A phenylalanine sits beside an isoleucine on a helix of the target, a bacterial STAS domain-containing protein, with acidic side chains about a turn away. The binder is a 91-residue miniprotein. All structures and binding effects described here come from computation, not from experiment.

Target sequence: MLKVTEIVNEGNKVELKLEGRIVGSCVNYLQEVCLEFYEKDLDELLLDFSGVRYVEPDGVKMLKSLMEDKVRIKNCPIFIDELLKNHI

Starting binder sequence: NKKKKKTYFVTFTLEVNADDVENYEIKAEVEDAEDLSEKEKERLIKRAYEDNKELFDRVKKRAIEEAKKKGKTLTYIMSAMVEEVEEEENN

The predicted pose of the binder on its target:
């Protein structure tokens, strides 16, 4: 289960807090949420990862694609950061 | 014979000094699973650790380095637990 909470919405800057696991259908859900904000012509969409417990491989791929555009991540736990880096 | 899948998360907790706690979760799927015995849970934890050893080693190294940058006394404890999640993702 993934919980998404809107923390900041200033029109051109949005911050969402994520809590739980980015797995299964939650991967598509999160992607859809992010893309809806892209339609608003944002400068930045900031995702607070402090509550993220796990990201499955499909979620990693989806997030990397979004991060090529306006999505940025903050407060990423070390474990999740290593999952996203795809090192070694 | 049809096989029943149950999803388990093996959660490893790394504590580097009392103030810096990191949780690690590994998704495990077990076929033909009934309720896991304590021996089966121990086996699942061991497998999850071995299969992800390089990732855990990198995370442990980073956690230790971050603690050193803060000037904290270096200690660490790793513990693990198994959480059953009755989800069927491949229906």
């Amino acid at each position: 289960m993934l919980k998404v909470t809107e923390i900041v919405n200033e029109g051109n800057k949005v911050e969402l807090k994520l809590e739980g696991r980015i797995v299964g259908s939650c991967v598509n859900y999160l992607q859809e949420v992010c893309l809806e904000f892209y339609e608003k012509d944002l400068d930045e969409l900031l995702l607070d990862f402090s509550g993220v417990r796990y990201v499955e491989p499909d979620g990693v791929k989806m997030l990397k694609s979004l991060m090529e555009d306006k999505v940025r991540i903050k407060n990423c736990p070390i474990f999740i950061d290593e999952l996203l880096k795809n090192h070694i | 014979n049809k096989k029943k899948k149950k999803t388990y998360f093996v959660t490893f907790t790394l504590e580097v000094n009392a103030d810096d706690v990191e949780n690690y979760e590994i998704k495990a799927e077990v076929e033909d699973a009934e309720d896991l015995s304590e021996k089966e849970k121990e086996r699942l934890i061991k497998r999850a650790y071995e299969d992800n050893k390089e990732l855990f080693d990198r995370v442990k190294k980073r956690a230790i380095e971050e603690a050193k940058k803060k000037g904290k006394t270096l200690t660490y404890i790793m513990s693990a637990m198994v959480e059953e999640v009755e989800e069927e993702e491949n229906n």

The starting binder, which the modelling cannot place reliably on the target, is the first lead. Each design makes an edit to the binder and is compared with the current lead.

## Design 1: p.Val59Met

With p.Val59Met, in the binder's helix, predicted affinity decreases. Methionine is longer and more flexible than valine, but neither version has a dependable binding mode, so the loss cannot be traced to a contact. The starting binder remains the current lead.

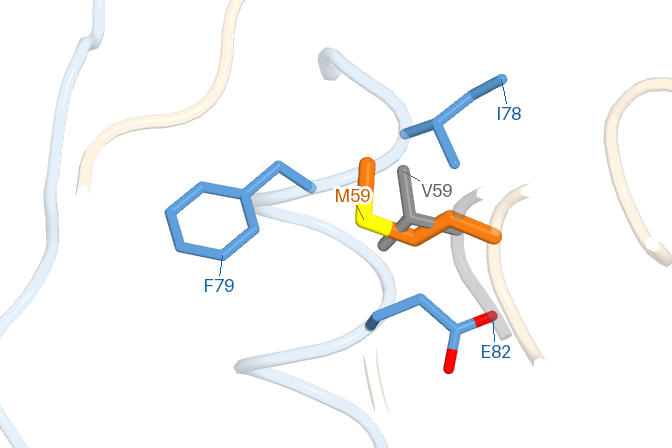
Close-up of p.Val59Met near target Ile78, Phe79 and Glu82, with the old side chain in gray, the new one in orange and target residues in blue. Here and below, any dashes link polar atoms that lie close in one sampled model; some don't hold up in repeat predictions, and the text doesn't count them.

## Design 2: p.Tyr49Trp

The edit p.Tyr49Trp, in the same helix, is expected to enhance affinity. The binder now has a defined placement, yet Trp49 makes no lasting contact with the target. The larger ring may act indirectly, perhaps by firming up the binder's own fold. This design becomes the current lead.

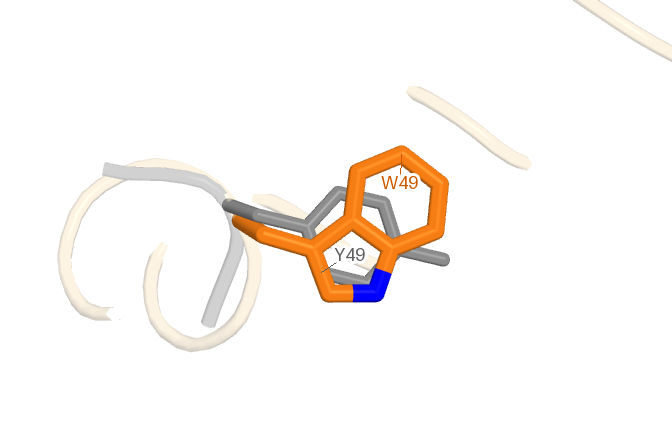
Close-up of p.Tyr49Trp, with no target residue near enough to be drawn.

## Design 3: p.Val59Leu

Predicted affinity decreases sharply with p.Val59Leu. In the current lead, Val59 nestles against target Ile78, Phe79 and Glu82; with leucine, the binder can no longer be placed reliably. Both side chains are hydrophobic, so shape is the likely problem. Leucine, like methionine, reaches farther than valine and may hold the helix off the target. Valine stays.

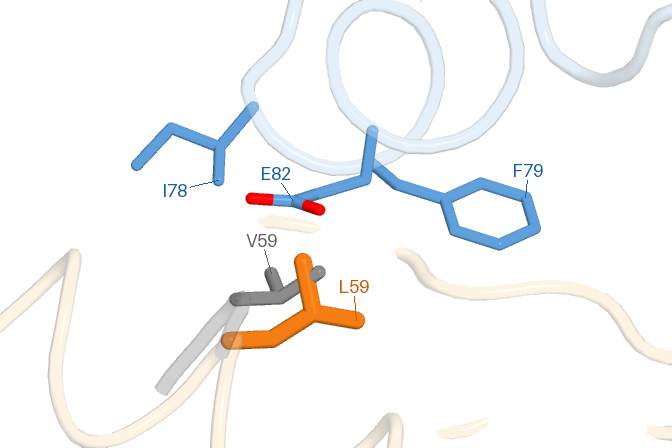
Close-up of p.Val59Leu with target Ile78, Phe79 and Glu82.

## Design 4: p.Ala28Pro

In the binder's second strand, p.Ala28Pro brings a large increase in predicted affinity. Neither alanine nor proline holds a contact with the target, but the binder shifts position and changes the residues it uses. Binder Glu31 replaces Glu25 as the salt-bridge partner of target Arg21, binder Tyr76 takes over from Glu22 against target Ile78, and binder Met78 takes over from Tyr24 against target Phe79.

Proline restricts the backbone and lacks an amide hydrogen for strand pairing, so it may disfavor the earlier arrangement. The gain probably reflects the new interface as a whole. This design is now the current lead.

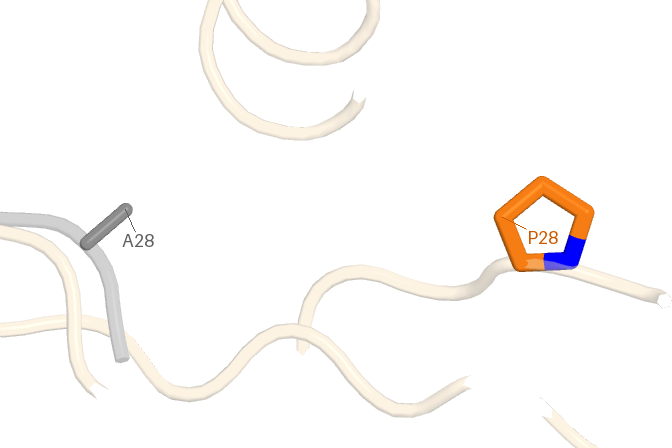
Close-up of p.Ala28Pro, with the old binder laid onto the new pose and no target residue in drawing range.

## Design 5: p.Arg58His

The helix edit p.Arg58His is expected to reduce affinity. Arg58 forms a salt bridge with target Glu82 and a hydrogen bond to target Asn86, whereas histidine only grazes Glu82. Shorter and mostly uncharged at neutral pH, histidine appears to lack the reach and charge suited to this acidic patch. Arginine is retained.

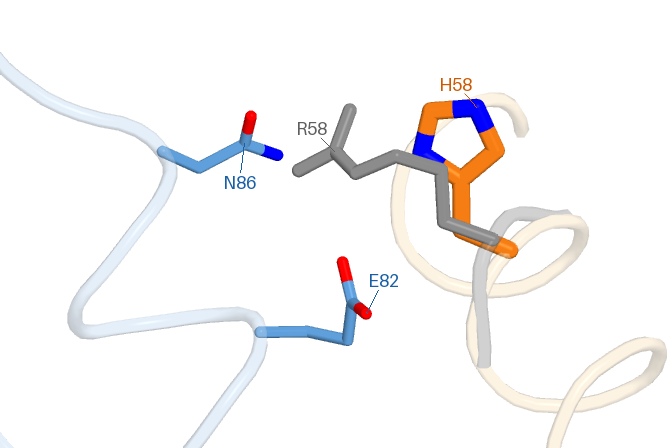
Close-up of p.Arg58His with target Glu82 and Asn86.

## Design 6: p.Val59His

For p.Val59His, predicted affinity decreases. Valine now rests against target Phe79 and Glu82, while histidine meets Ile78 and Phe79 instead. A contact gained between binder Phe9 and target Val23 does not compensate. Methionine, leucine and histidine differ in chemistry but are all larger than valine, which suggests that space is tight here. The current lead is unchanged.

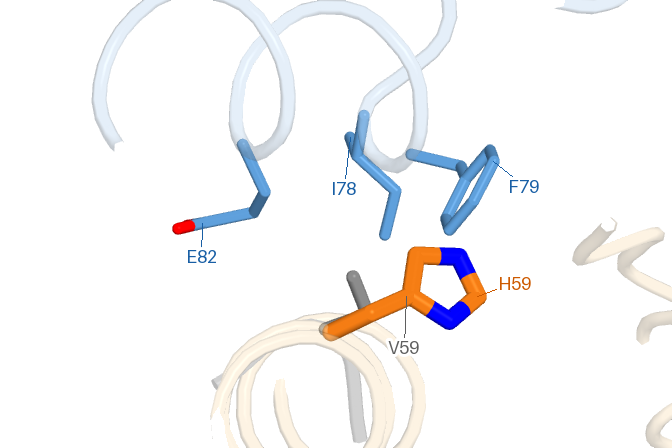
Close-up of p.Val59His with target Ile78, Phe79 and Glu82.

## Design 7: p.Ile77Met

In the binder's third strand, p.Ile77Met leaves predicted affinity about the same. Both side chains only skim target Phe79, so there is probably little packing to gain or lose. The hydrogen bond from binder Ser79 to the backbone of target Arg53 disappears without evident cost. The edit is not adopted.

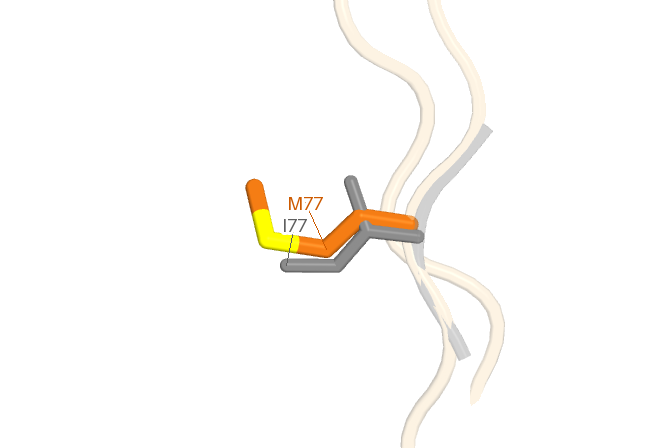
Close-up of p.Ile77Met, with no target residue close enough to show.

## Design 8: p.Ile77Asn

Little change in affinity is expected from p.Ile77Asn. Asparagine keeps isoleucine's marginal contact with target Phe79, and binder Ser79 again loses its bond to the target Arg53 backbone. Tolerance of a polar amide suggests that the position need not be hydrophobic. The current lead stands.

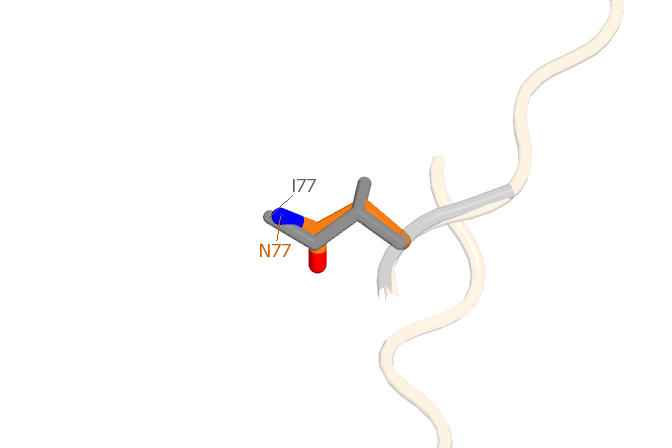
Close-up of p.Ile77Asn, with no target residue drawn.

## Design 9: p.Ala63Leu

Predicted affinity decreases when the helix carries p.Ala63Leu. Alanine lightly brushes target Ile78, but leucine, despite its size, keeps no contact with the target. The hydrogen bond from binder Ser79 to target Arg53 is also lost, although that loss was tolerated in Designs 7 and 8. Added bulk may disturb how the helix sits, but the contacts do not settle the cause. Alanine stays.

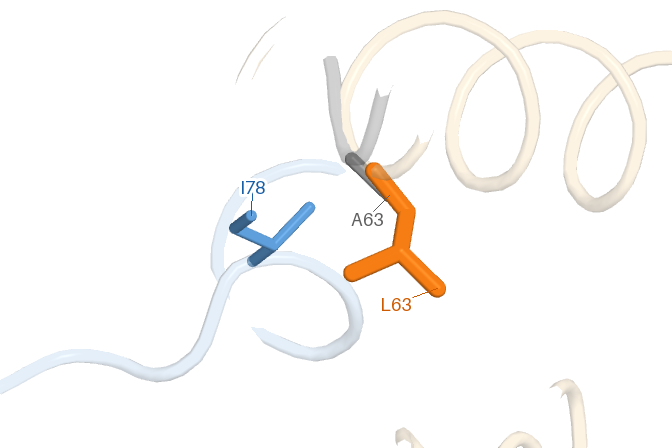
Close-up of p.Ala63Leu with target Ile78.

## Design 10: p.Ile77Thr

With p.Ile77Thr, predicted affinity is essentially unchanged. Threonine keeps isoleucine's branching near the backbone, which suits a strand, and its faint contact with target Phe79. The bond between binder Ser79 and the target Arg53 backbone lapses once more. None of these uncharged replacements finds a new partner, and this one is also set aside.

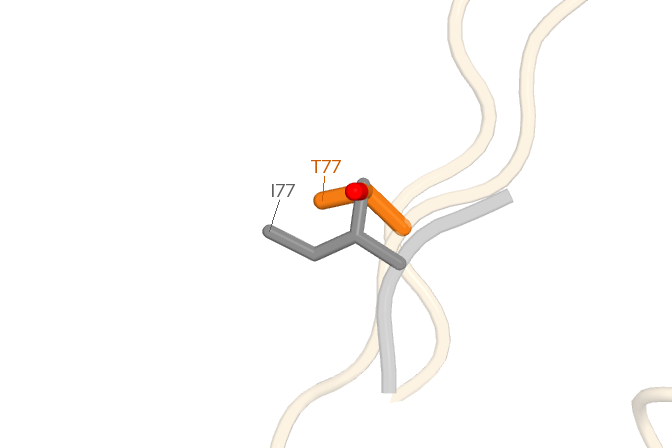
Close-up of p.Ile77Thr, with no target residue within drawing distance.

## Design 11: p.Phe9Leu

The edit p.Phe9Leu, in the binder's first strand, is expected to reduce affinity. Leucine lies against the same target residues as phenylalanine, Arg21 and Tyr54, and binder Met81 gains a contact with target Val23. The difference may therefore be one of contact quality, since a flat aromatic ring offers arginine and tyrosine a broader, more favorable face. Phenylalanine is kept.

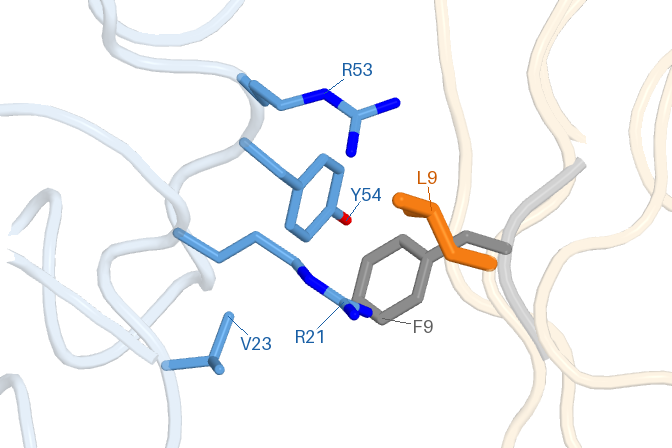
Close-up of p.Phe9Leu with target Arg21, Val23, Arg53 and Tyr54.

## Design 12: p.Met81Glu

In the third strand, p.Met81Glu decreases predicted affinity. Glutamate preserves methionine's contact with target Tyr54 but brings a negative charge close to target Glu56. Repulsion, together with a less hydrophobic partner for the tyrosine ring, plausibly accounts for the loss. The current lead keeps methionine.

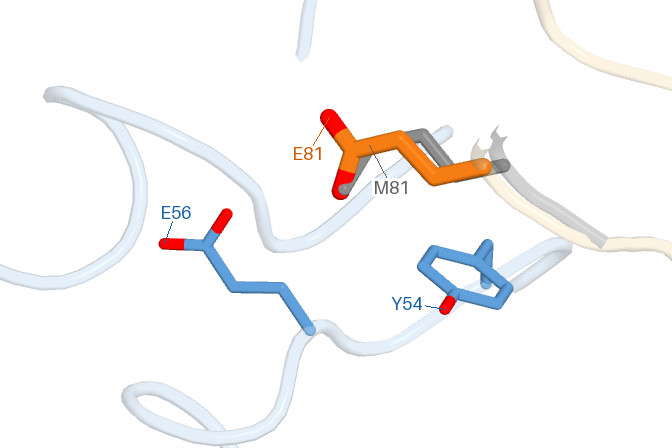
Close-up of p.Met81Glu with target Tyr54 and Glu56.

## Design 13: p.Glu66Asp

Predicted affinity holds about level with p.Glu66Asp, in the helix. Glutamate just reaches target Ile78, and the shorter aspartate sits against it more fully. A carboxylate offers little to a hydrophobic side chain, which may be why the closer contact brings no benefit. The edit is not carried forward.

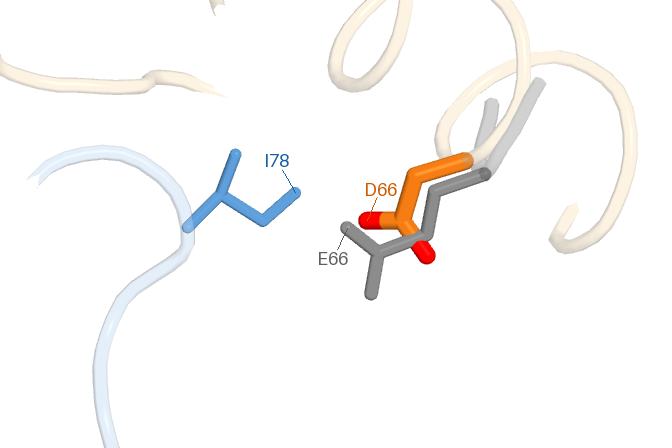
Close-up of p.Glu66Asp with target Ile78.

## Design 14: p.Met78Leu

The third-strand edit p.Met78Leu is expected to have little effect on affinity. Both residues press against target Phe79 and are similar in size and hydrophobicity. Unlike position 59, this position accepts leucine, and it seems to need nonpolar coverage of the ring more than an exact shape. Methionine remains in the current lead.

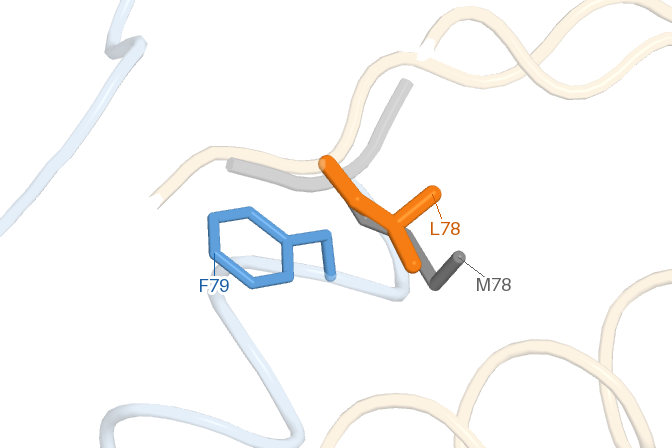
Close-up of p.Met78Leu with target Phe79.

## Design 15: p.Asn90Glu

Near the binder's C terminus, p.Asn90Glu makes no appreciable difference to predicted affinity. Neither residue at this loop position stays in touch with the target, so the added charge presumably faces solvent. The edit is dropped.

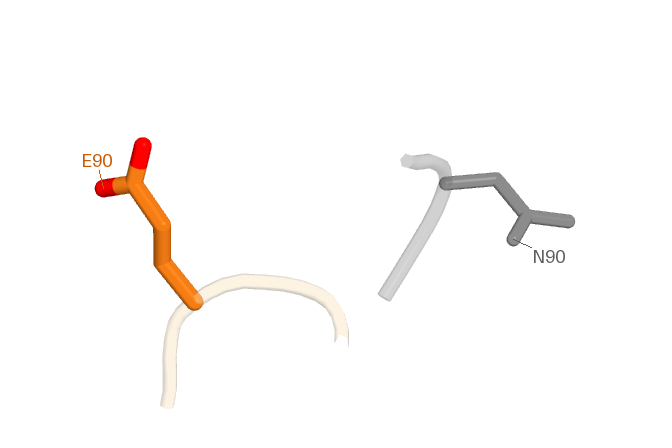
Close-up of p.Asn90Glu, with the old binder laid onto the new pose and no target residue drawn.

## Design 16: p.Ile77Glu

With p.Ile77Glu, in the third strand, predicted affinity increases. Isoleucine's glancing contact with target Phe79 gives way to a salt bridge with target Arg53. Since methionine, asparagine and threonine made little difference here, the negative charge is the likely source of the gain. The contrast with p.Met81Glu is instructive: on the same strand, glutamate meets an opposite charge at position 77 and a like charge at position 81. This design becomes the current lead.

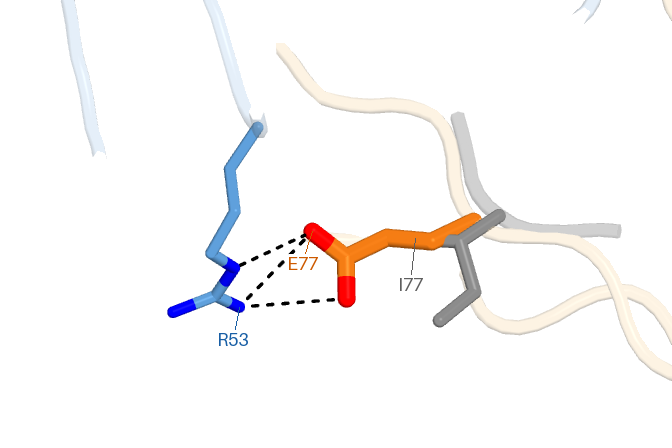
Close-up of p.Ile77Glu with target Arg53.

## Design 17: p.Thr11Val

For p.Thr11Val, in the first strand, predicted affinity stays about where it was. Threonine and valine are close in shape, and both lie at the fringe of target Arg21 and Arg53. The threonine hydroxyl appears to contribute little. The current lead is retained.

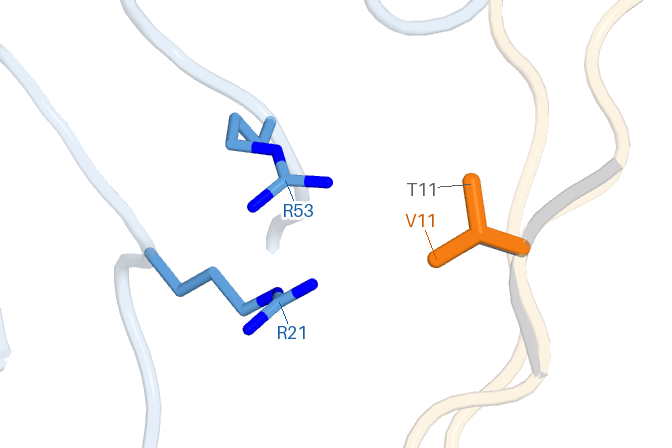
Close-up of p.Thr11Val with target Arg21 and Arg53.

## Design 18: p.Lys39Ala

The helix edit p.Lys39Ala is expected to leave affinity much the same. Neither lysine nor alanine engages the target in a sustained way, so removing the charge probably costs the interface nothing. The edit is not taken up.

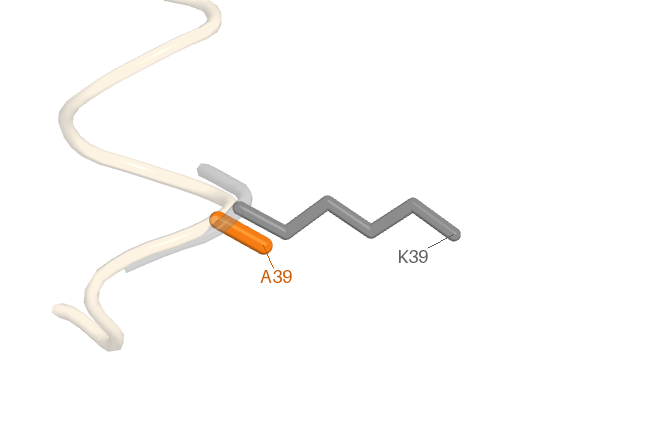
Close-up of p.Lys39Ala, with no target residue near enough to appear.

## Design 19: p.Val85Glu

Predicted affinity scarcely moves with p.Val85Glu, farther along the third strand. Neither side chain maintains contact with the target. As at position 90, an added glutamate without a partner seems to gain nothing, and valine stays.

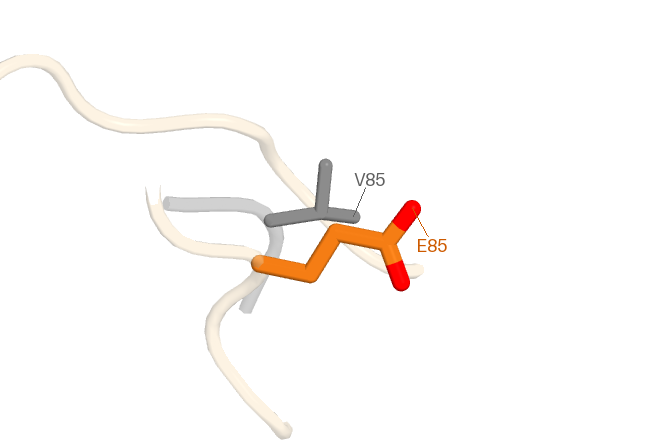
Close-up of p.Val85Glu, with no target residue shown.

## The resulting binder

The best design overall is Design 16, which carries p.Ala28Pro + p.Tyr49Trp + p.Ile77Glu. Its predicted affinity is far higher than that of the starting binder, and its interface is modelled with confidence.

Final binder sequence: NKKKKKTYFVTFTLEVNADDVENYEIKPEVEDAEDLSEKEKERLIKRAWEDNKELFDRVKKRAIEEAKKKGKTLTYEMSAMVEEVEEEENN

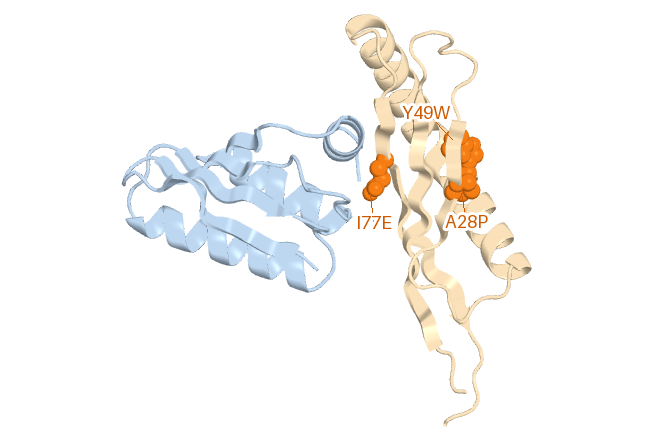
The whole final complex, with the target in pale blue, the binder in pale orange and the side chains that differ from the start as orange spheres.

## What the predictions favor against this target

The predictions favor hydrophobic coverage of target Ile78, Phe79 and Leu83. Binder Leu55, Phe56, Val59 and Met78 surround Phe79, Leu55 also reaches Leu83, and Tyr76 lies against Ile78. Leucine serves about as well as methionine at binder position 78, but positions 59 and 63 favor the compact valine and alanine.

The acidic side of that target helix calls for long, positively charged side chains. Binder Arg58 pairs with target Glu82, and binder Arg62 pairs with both Asp81 and Glu82, despite lying near the like-charged target Lys85. The target's loop arginines call for carboxylates: binder Glu31 bridges Arg21 and Arg53, and binder Glu77 adds a further salt bridge to Arg53. Beside these, the predictions favor an aromatic ring at binder position 9, against target Arg21 and Tyr54, and the nonpolar methionine at position 81, against Tyr54.

Binder Pro28 and Trp49 are favored too, apparently through indirect effects, so positions outside the interface can matter. The changes to avoid are extra bulk at binder positions 59 and 63, loss of the arginine at 58 or the ring at 9, and a negative charge next to target Glu56.